The starting design, an antibody Fv of 236 residues, had no well-defined position on its target, the Ras-associating domain of human unconventional myosin-IXb. Nothing was measured: all structures and effects on binding were predicted by a model.

Target sequence: AAYHLHIYPQLSTTESQASCRVTATKDSTTSDVIKDAIASLRLDGTKCYVLVEVKESGGEEWVLDANDSPVHRVLLWPRRAQDEHPQEDGYYFLLQERNA

Starting design: VH: QVQLQQSGPRLVRPSQTLSLTCAISGDSVSSSSRAWSWIRQSPSRGLEWLGRTYYRSKWHDDYAVSVKSRITVNPDTSRNQFTLQLNSVTPEDTALYYCARSRIIAGLLRDDFKYWGQGTLVTVSS VL: QSALTQPASVSGSPGQSITISCTGTSSDVGRYNLVSWYQQHPDKAPKVLLYEVDLRPSGVSSRFSGSKSGNTASLTISGLQAEDQADYHCSSLDSSDNVVFGGGTKLTVL

In silico complex, binder last:
Amino acid sequence: AAYHLHIYPQLSTTESQASCRVTATKDSTTSDVIKDAIASLRLDGTKCYVLVEVKESGGEEWVLDANDSPVHRVLLWPRRAQDEHPQEDGYYFLLQERNA
Amino acid sequence: QVQLQQSGPRLVRPSQTLSLTCAISGDSVSSSSRAWSWIRQSPSRGLEWLGRTYYRSKWHDDYAVSVKSRITVNPDTSRNQFTLQLNSVTPEDTALYYCARSRIIAGLLRDDFKYWGQGTLVTVSS
Amino acid sequence: QSALTQPASVSGSPGQSITISCTGTSSDVGRYNLVSWYQQHPDKAPKVLLYEVDLRPSGVSSRFSGSKSGNTASLTISGLQAEDQADYHCSSLDSSDNVVFGGGTKLTVL
């Protein structure tokens, strides 16, 4: 099944407030999702980025490893947060720039 | 579930201060992922955002230029509420006043007011 | 009066689609992908229909969709129904991150 991941850029520039939705499956890796997010947000593909899982109610942020499955993270969220708009319940992903 | 409950007087005399309170249940006024706004509505001006308060490392506030000299929005963490004070009111301040919550995502303020108070119609007249 | 321009009124017949525009500037609507839409029935608080241009909260019908091009955002209501008769407002953030609303649009369902 396909999932729509809500991804919010948290980048060094203050001008980007855009977000995107990336379509992913259980087989999609963090690297796959980042690649699609870079394309969707028209970001500099030569920079390094990380994907961060956010759970607002617990104040939790978790950096995903490149080979992790973001969809597997979503499947651990409460069922109500697994629908099309999980950010309403405080579950979403951040895209952060990593210094080289 | 998040609920916003408003209270305050419905009649205010010109030159006095309009004060309204918005009590929060199901959420925290000090949450760093929320911003707490006052919005008013009148037939002549439609919806008009007045200002907000939010906590990120410290308390911040932002006010609309049109009211900046007269407005204060204050959080009260002990009662889990926030207030509006609008000084030196005139009949042009007569409006339906709402409190509303929006979110802060990735350190950035949003305009996604999902939760609104019930509204308070405030009349300014002698 | 408002920083964002909406038509004062629009109308449509049941089953049709209608579109409401919200025009700002490069400093607000055209700057960020932050545009929200609200439906307001008489004597009720506004209800958010869309945020971030085209995202629907849980419980909002898929008949409501949004888009943005340049400095103009659009709300489209497909399959128009009698209960869609209401006022519709758009919002965005200005260059100081203050909230600005449109002047509102009255939708009449004929």
């Amino acid at each position: 099944a396909a999932y729509h991941l809500h991804i919010y850029p948290q980048l060094s520039t203050t001008e980007s407030q855009a977000s995107c939705r990336v379509t992913a499956t259980k087989d999609s890796t963090t690297s796959d999702v980042i690649k699609d997010a870079i394309a969707s947000l028209r970001l500099d593909g030569t920079k390094c980025y990380v994907l961060v899982e956010v759970k607002e109610s617990g104040g939790e942020e978790w950096v995903l490893d490149a080979n992790d499955s973001p969809v597997h993270r979503v499947l651990l969220w409460p069922r109500r947060a697994q629908d099309e708009h999980p950010q309403e319940d405080g579950y979403y992903f951040l895209l952060q720039e990593r210094n080289a | 579930q998040v609920q916003l409950q408003q209270s305050g007087p419905r009649l205010v005399r010109p030159s006095q201060t309009l004060s309204l309170t918005c009590a929060i249940s199901g959420d925290s006024v000090s949450s760093s992922s929320r911003a707490w706004s006052w919005i008013r509505q009148s037939p002549s001006r439609g919806l008009e955002w007045l200002g907000r308060t939010y906590y990120r490392s410290k308390w911040h506030d932002d006010y609309a230029v049109s009211v900046k000299s007269r407005i204060t929005v204050n959080p009260d963490t002990s009662r889990n509420q926030f207030t509006l004070q609008l000084n030196s009111v005139t009949p042009e301040d007569t409006a339906l006043y709402y409190c509303a919550r929006s979110r802060i995502i990735a350190g950035l303020l949003r305009d996604d007011f999902k939760y609104w108070g019930q509204g308070t119609l405030v009349t300014v007249s002698s | 009066q408002s920083a964002l321009t909406q038509p004062a009124s629009v109308s449509g017949s049941p089953g049709q689609s209608i579109t409401i525009s919200c025009t700002g500037t490069s400093s607000d609507v055209g700057r960020y992908n932050l545009v929200s839409w609200y439906q307001q029935h008489p004597d009720k608080a506004p209800k958010v229909l869309l945020y971030e241009v085209d995202l629907r909260p849980s419980g909002v019908s898929s008949r409501f969709s949004g888009s943005k091009s340049g400095n103009t955002a659009s709300l489209t209501i497909s399959g128009l129904q009698a209960e869609d008769q209401a006022d519709y407002h758009c919002s965005s953030l200005d260059s100081s991150d203050n909230v600005v609303f449109g002047g509102g649009t009255k939708l009449t369902v004929l």

Binder residues carry H: for the heavy chain or L: for the light chain, and residues without a prefix belong to the target. Numbering is sequential along each chain and follows no antibody scheme.

In trial 1, the H:L108I variant was predicted to bind as poorly as the start. Moving the branch point of this hydrophobic CDR-H3 side chain did not settle the binder on the target, and the start remained the working design.

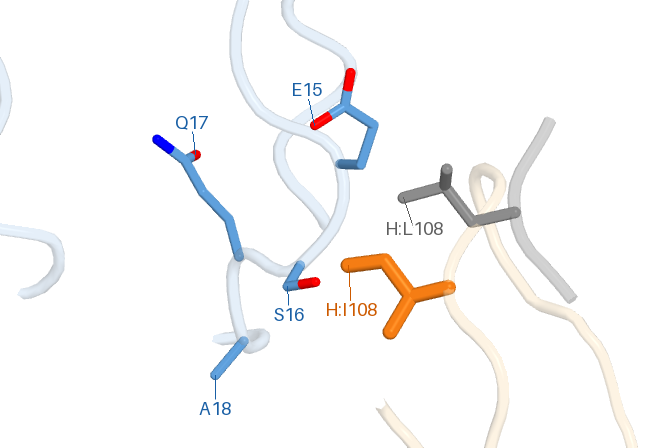
H:L108I near target E15, S16, Q17 and A18, with the old side chain in gray, the new one in orange and target residues in blue. These views use one predicted model apiece and draw its polar contacts as dashes; the discussion ignores those that don't recur across predictions.

With H:L108Q + L:L55I in trial 2, binding was expected to be just as poor. A polar amide in CDR-H3 and a β-branched residue in CDR-L2 left the placement uncertain, and neither was kept.

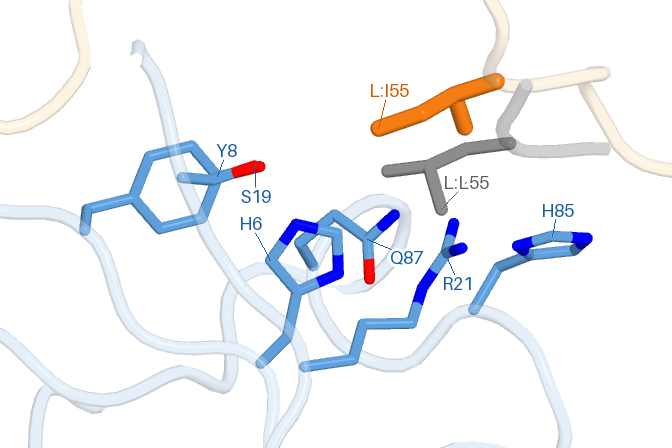
L:L55I with target H6, Y8, R21 and H85.

Trial 3, L:L34Y + L:E52V + L:R56S + L:P57H, gave a binder modelled as no better or worse than the working design. It added an aromatic ring to CDR-L1 and removed two charges and a proline from CDR-L2. No reliable binding mode emerged, and the changes were dropped.

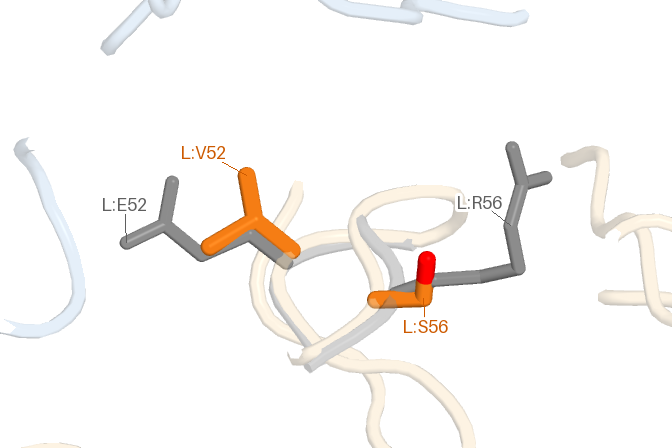
L:R56S and L:E52V, with the old binder laid onto the new pose and no target residue near enough to draw.

For H:A106G in trial 4, the predicted effect was an increase in binding. The binder now took a defined position, with H:G106 of CDR-H3 lightly brushing P9, Q10 and L94. Since glycine offered so little contact itself, the likely explanation was that losing the methyl group let the loop approach more closely or adopt a backbone shape unfavorable to alanine. This became the working design.

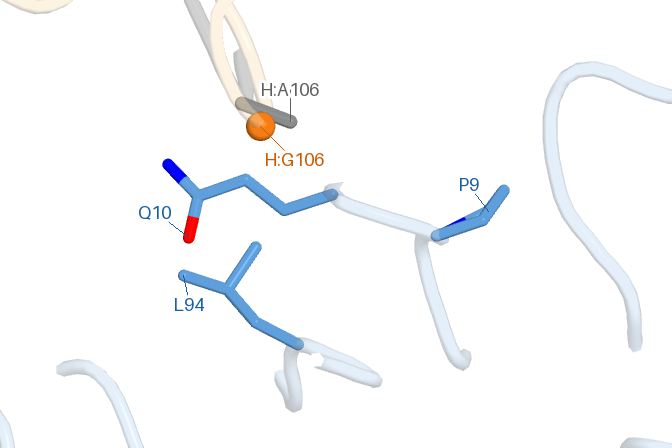
H:A106G beside target P9, Q10 and L94.

In trial 5, the H:R34Y + H:R103P + H:G106F variant was predicted to lose affinity. H:R34 had formed a salt bridge with E56, and H:R103 a hydrogen bond to the Q87 backbone; afterward the binder could no longer be placed reliably. Proline may have distorted CDR-H3, or phenylalanine may have been too large for the glycine site, but the effects could not be separated. The set was rejected.

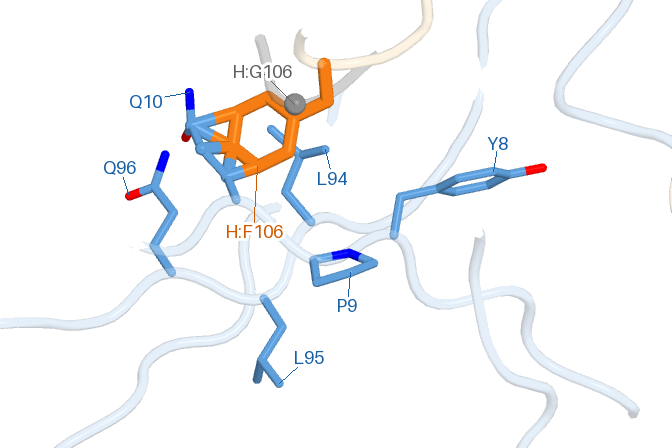
H:G106F with target Y8, P9, Q10 and L94.

With H:R34S + H:L108G + H:L109V in trial 6, the binder was expected to bind more strongly. H:S34 gave up the salt bridge to E56, and H:G108 only grazed S16 and Q17 where leucine had rested against A18. However, H:V109 made a backbone hydrogen bond to Q17, whereas its predecessor had no lasting contact, and L:E52 gained a backbone hydrogen bond to R21. Smaller side chains plausibly let the main chain settle against the target loop. All three changes were carried forward.

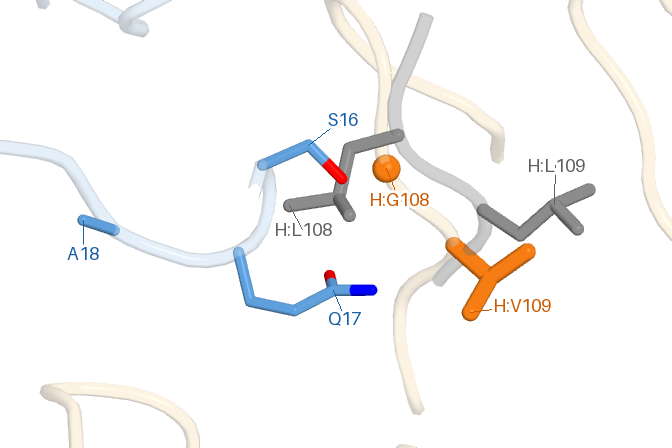
H:L108G and H:L109V beside target S16, Q17 and A18.

Against the working design, H:H60N + H:G108Q + L:R31K in trial 7 was the weaker binder in the prediction. H:Q108 packed against and hydrogen-bonded to Q17, L:K31 kept the salt bridge that arginine had made with E15, and heavy position 60 stayed out of steady contact. The binder shifted, however. Its heavy chain gained contacts with E56, Q87 and E88, while CDR-L2 lost the bonds from L:E52 and L:D54 to R21 and the packing of L:L55 against H6. Those losses probably outweighed the gains, and the variant was set aside.

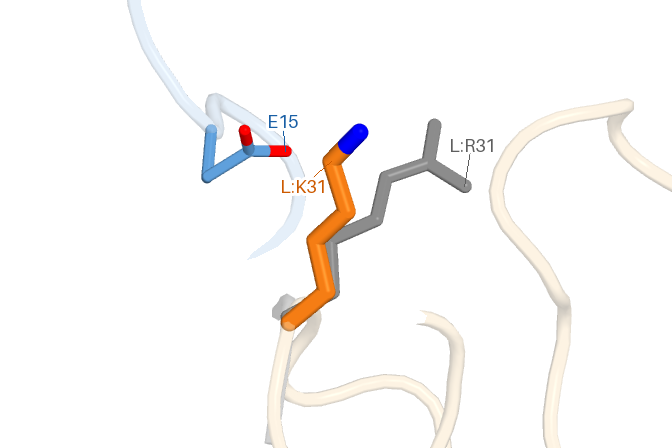
L:R31K near target E15, with the old binder laid onto the new pose.

For H:H60N + H:D111L + L:R31K + L:L55I in trial 8, the computed effect was a slight increase in binding. Neither heavy-chain position held a steady contact before or after. L:K31 lost the E15 salt bridge, and L:I55 touched only H6, where leucine had also reached R21 and H85. The contacts did not explain the small gain. All four changes entered the working design.

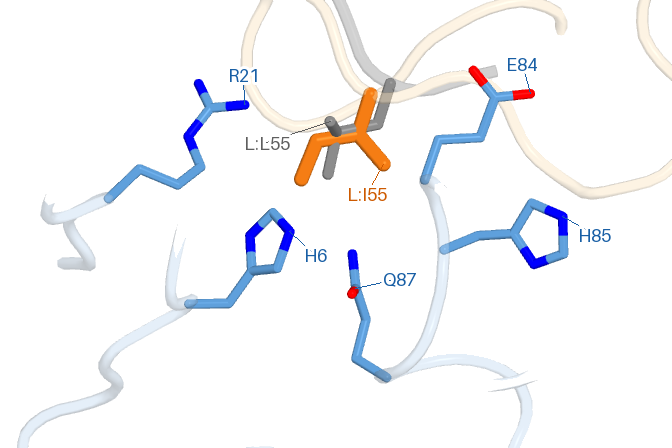
L:L55I with target H6, R21, E84 and H85.

In trial 9, the H:G107A + H:V109L + L:I55L variant lost predicted affinity. H:G107 had made main-chain hydrogen bonds with P9 and S16, and alanine kept only the bond to P9. H:L109 preserved the backbone bond to Q17, and L:L55 regained R21. Elsewhere, CDR-L2 added hydrogen bonds to H85 and E88, but packing was lost between L:Y32 and A18, L:E52 and Y8, and L:L93 and Q17. That looser fit may have caused the decline, though no single change could be blamed. None was kept.

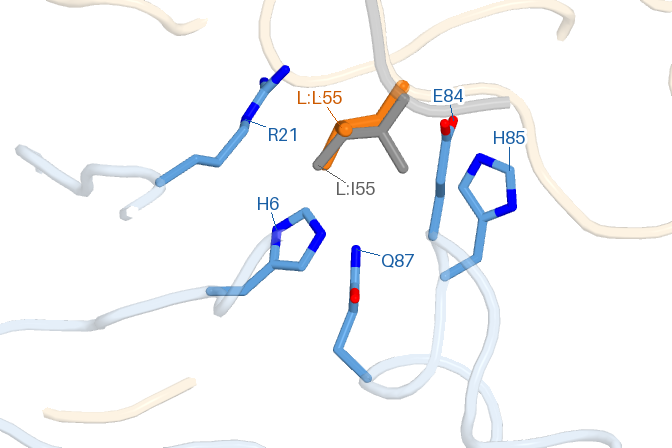
L:I55L with target H6, R21, E84 and H85.

With H:G108Q alone in trial 10, the binder was expected to bind about as strongly as before. Glutamine replaced glycine's main-chain bond to S16 with packing on that residue and hydrogen bonds to the E15 and Q17 backbones. H:S33 reached E56, and L:K31 and L:Y32 engaged E15. In exchange, the bonds from H:G107 to P9 and H:V109 to Q17 disappeared, as did the packing of L:Y32 against A18. Gains and losses apparently cancelled, and glycine stayed.

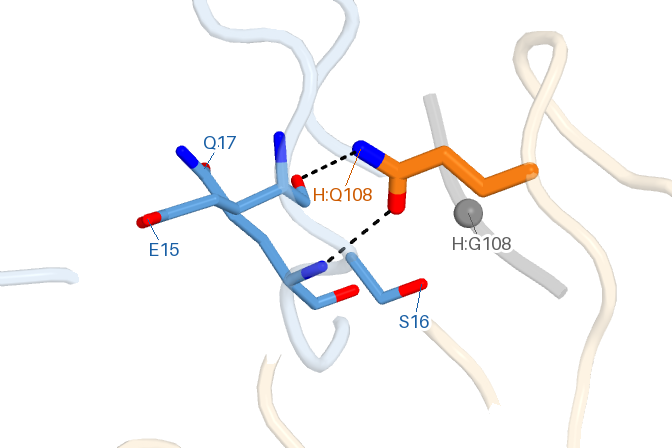
H:G108Q beside target E15, S16 and Q17.

Trial 11, H:S33Q + H:G106W + L:L34H + L:P57N, was modelled as a far weaker binder than the working design. L:L34 had packed against Q17, while the other three residues had made only glancing contact; the variant had no dependable placement. As in trial 5, a large ring at heavy position 106 was a plausible cause, although replacing the leucine against Q17 could also have contributed. The changes were discarded.

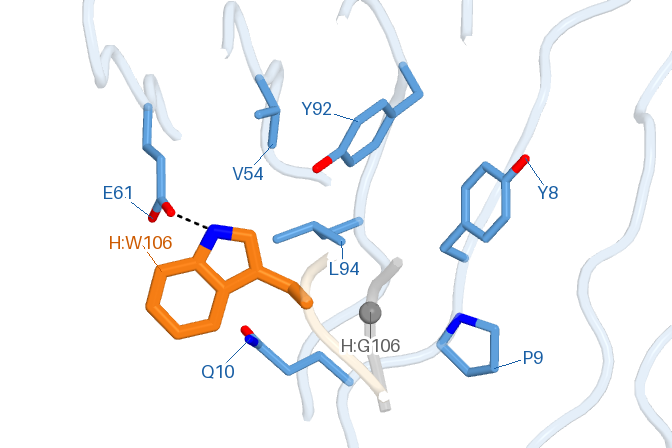
H:G106W with target Y8, P9, Q10, Y92 and L94.

For H:G107N + H:V109I in trial 12, predicted binding increased. H:N107 retained the main-chain bond to P9 and, although the bond to S16 was lost, it packed against Q10 and hydrogen-bonded to the L11 backbone. A small neutral amide is well suited to pairing with the exposed peptide groups of a loop. H:I109 kept the backbone bond to Q17. The new contacts pointed to asparagine as the source of the gain, but it was not tested separately. Both changes were adopted.

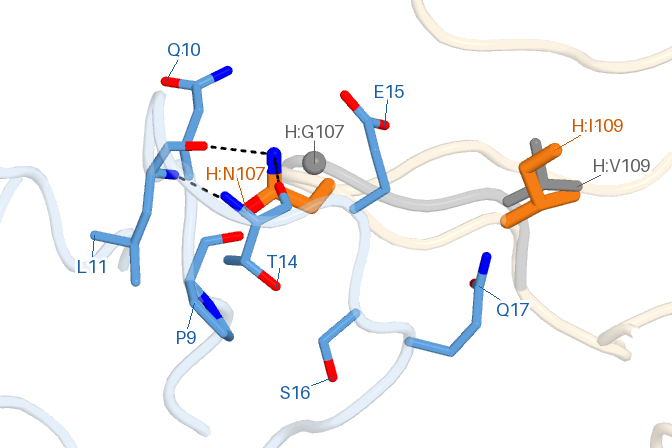
H:G107N and H:V109I with target P9, Q10, L11, S16 and Q17.

In trial 13, the H:I105F + H:G106F + H:N107A + L:Y32F variant was predicted to lose much of its affinity. H:I105 had nestled against Y8, Q87 and Y92, H:N107 had held the stretch from P9 to L11, and L:Y32 had lain against Q17 and A18. No clear binding mode survived. Adjacent phenylalanines may have crowded the interface while alanine removed the amide, and every variant with an aromatic residue at heavy position 106 had now lost its placement. The working design was unchanged.

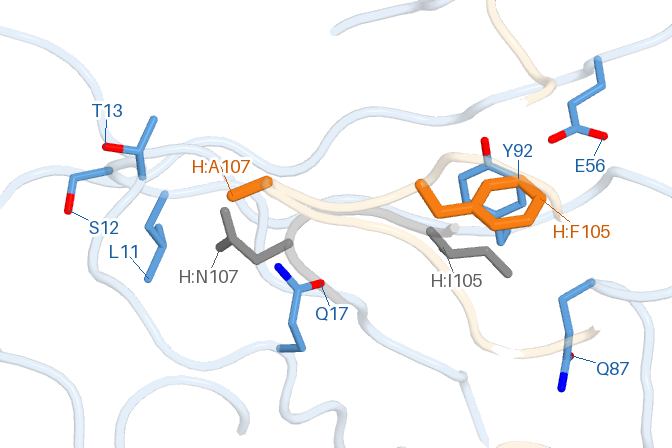
H:N107A and H:I105F with target L11, Q17, Q87 and Y92.

With H:N107E + L:D54Q in trial 14, the binder was expected to bind far less strongly. H:E107 kept the P9 bond and packed against Q10 and S16, but lost the bond to L11. Neutral L:Q54 only skimmed R21 and H85, where aspartate had formed a salt bridge with R21. H:R103 and H:I105 lost their packing against Q87, and H:I109 its bond to Q17. New hydrogen bonds to S16, Q17 and E88 evidently did not compensate. Either change in charge could have been responsible, and both were rejected.

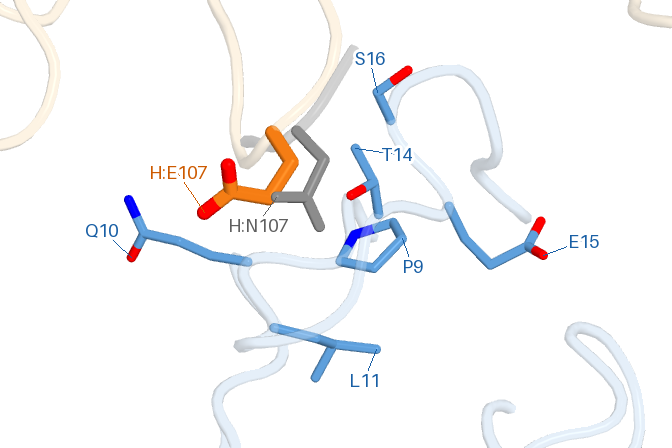
H:N107E with target P9, Q10, L11, E15 and S16.

Trial 15 isolated H:N107E, which was also computed to be a far weaker binder than the working design. Glutamate kept the P9 bond, hydrogen-bonded to the L11 and S16 backbones, and packed against P9, E15 and S16 instead of Q10. H:R110 gained a bond to Q17, while H:I105 lost its packing against Q87. Such plentiful contacts did not account for so large a drop. A reasonable inference was that a carboxylate was costly to bury against this loop, next to the acidic E15. Asparagine was retained.

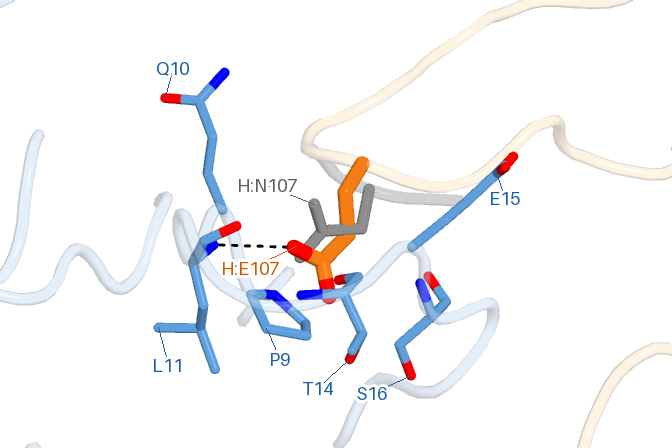
H:N107E as a single change, with target P9, L11, E15 and S16.

For H:N107W + L:E52H in trial 16, the predicted effect was a large decrease in binding. H:N107 had engaged P9, Q10 and L11, and L:E52 had packed against and hydrogen-bonded to Y8, with a backbone bond to R21. With both replaced, the binder's position became uncertain. The bulk of tryptophan, the loss of glutamate's fit against Y8, or both may have been responsible. Neither change was kept.

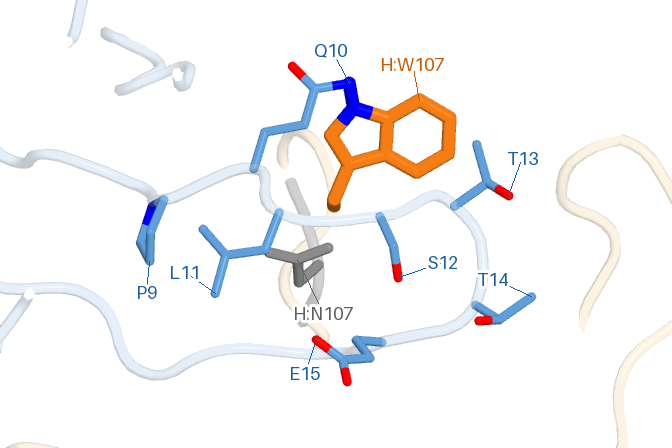
H:N107W with target P9, Q10, L11 and E15.

The best design overall was that of trial 12, predicted to bind far better than the start, with moderate confidence in its modelled interface. It carried H:R34S + H:H60N + H:A106G + H:G107N + H:L108G + H:L109I + H:D111L + L:R31K + L:L55I.

Final design: VH: QVQLQQSGPRLVRPSQTLSLTCAISGDSVSSSSSAWSWIRQSPSRGLEWLGRTYYRSKWNDDYAVSVKSRITVNPDTSRNQFTLQLNSVTPEDTALYYCARSRIIGNGIRLDFKYWGQGTLVTVSS VL: QSALTQPASVSGSPGQSITISCTGTSSDVGKYNLVSWYQQHPDKAPKVLLYEVDIRPSGVSSRFSGSKSGNTASLTISGLQAEDQADYHCSSLDSSDNVVFGGGTKLTVL

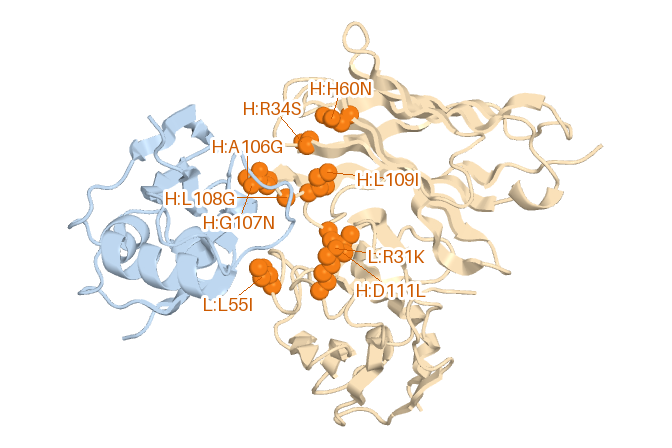
The whole final complex, with the target in pale blue, the binder in pale orange and side chains that differ from the start as orange spheres.

The predictions favored a CDR-H3 lying close along the target from Y8 to Q17. Glycine at heavy position 106 had the clearest support, as the only change that helped when made alone. Beside it, the preferred design placed a neutral amide, H:N107, against P9 to L11, while position 108 accepted glycine or glutamine and the β-branched H:I109 bonded to Q17 through the backbone. The aliphatic H:I105 packed against Y8, Q87 and Y92. Basic residues completed the loop's contacts: H:R103 at Q87, H:R110 at Y8 and Q17, and H:K114 at E88.

On the light chain, the favored interface set the acidic L:E52 and L:D54 against Y8 and R21, the aliphatic L:I55 against H6 and R21, the basic L:R56 against E84, and the small polar L:S58 against H85 and E88. L:Y32, L:L34, L:L93 and L:D97 surrounded Q17, although no light-chain position was tested singly. The predictions argued most directly against glutamate at heavy position 107. From combined changes, they also suggested avoiding large rings at heavy positions 106 and 107, and any change that pulled CDR-L2 away from Y8 and R21, even when it added contacts elsewhere.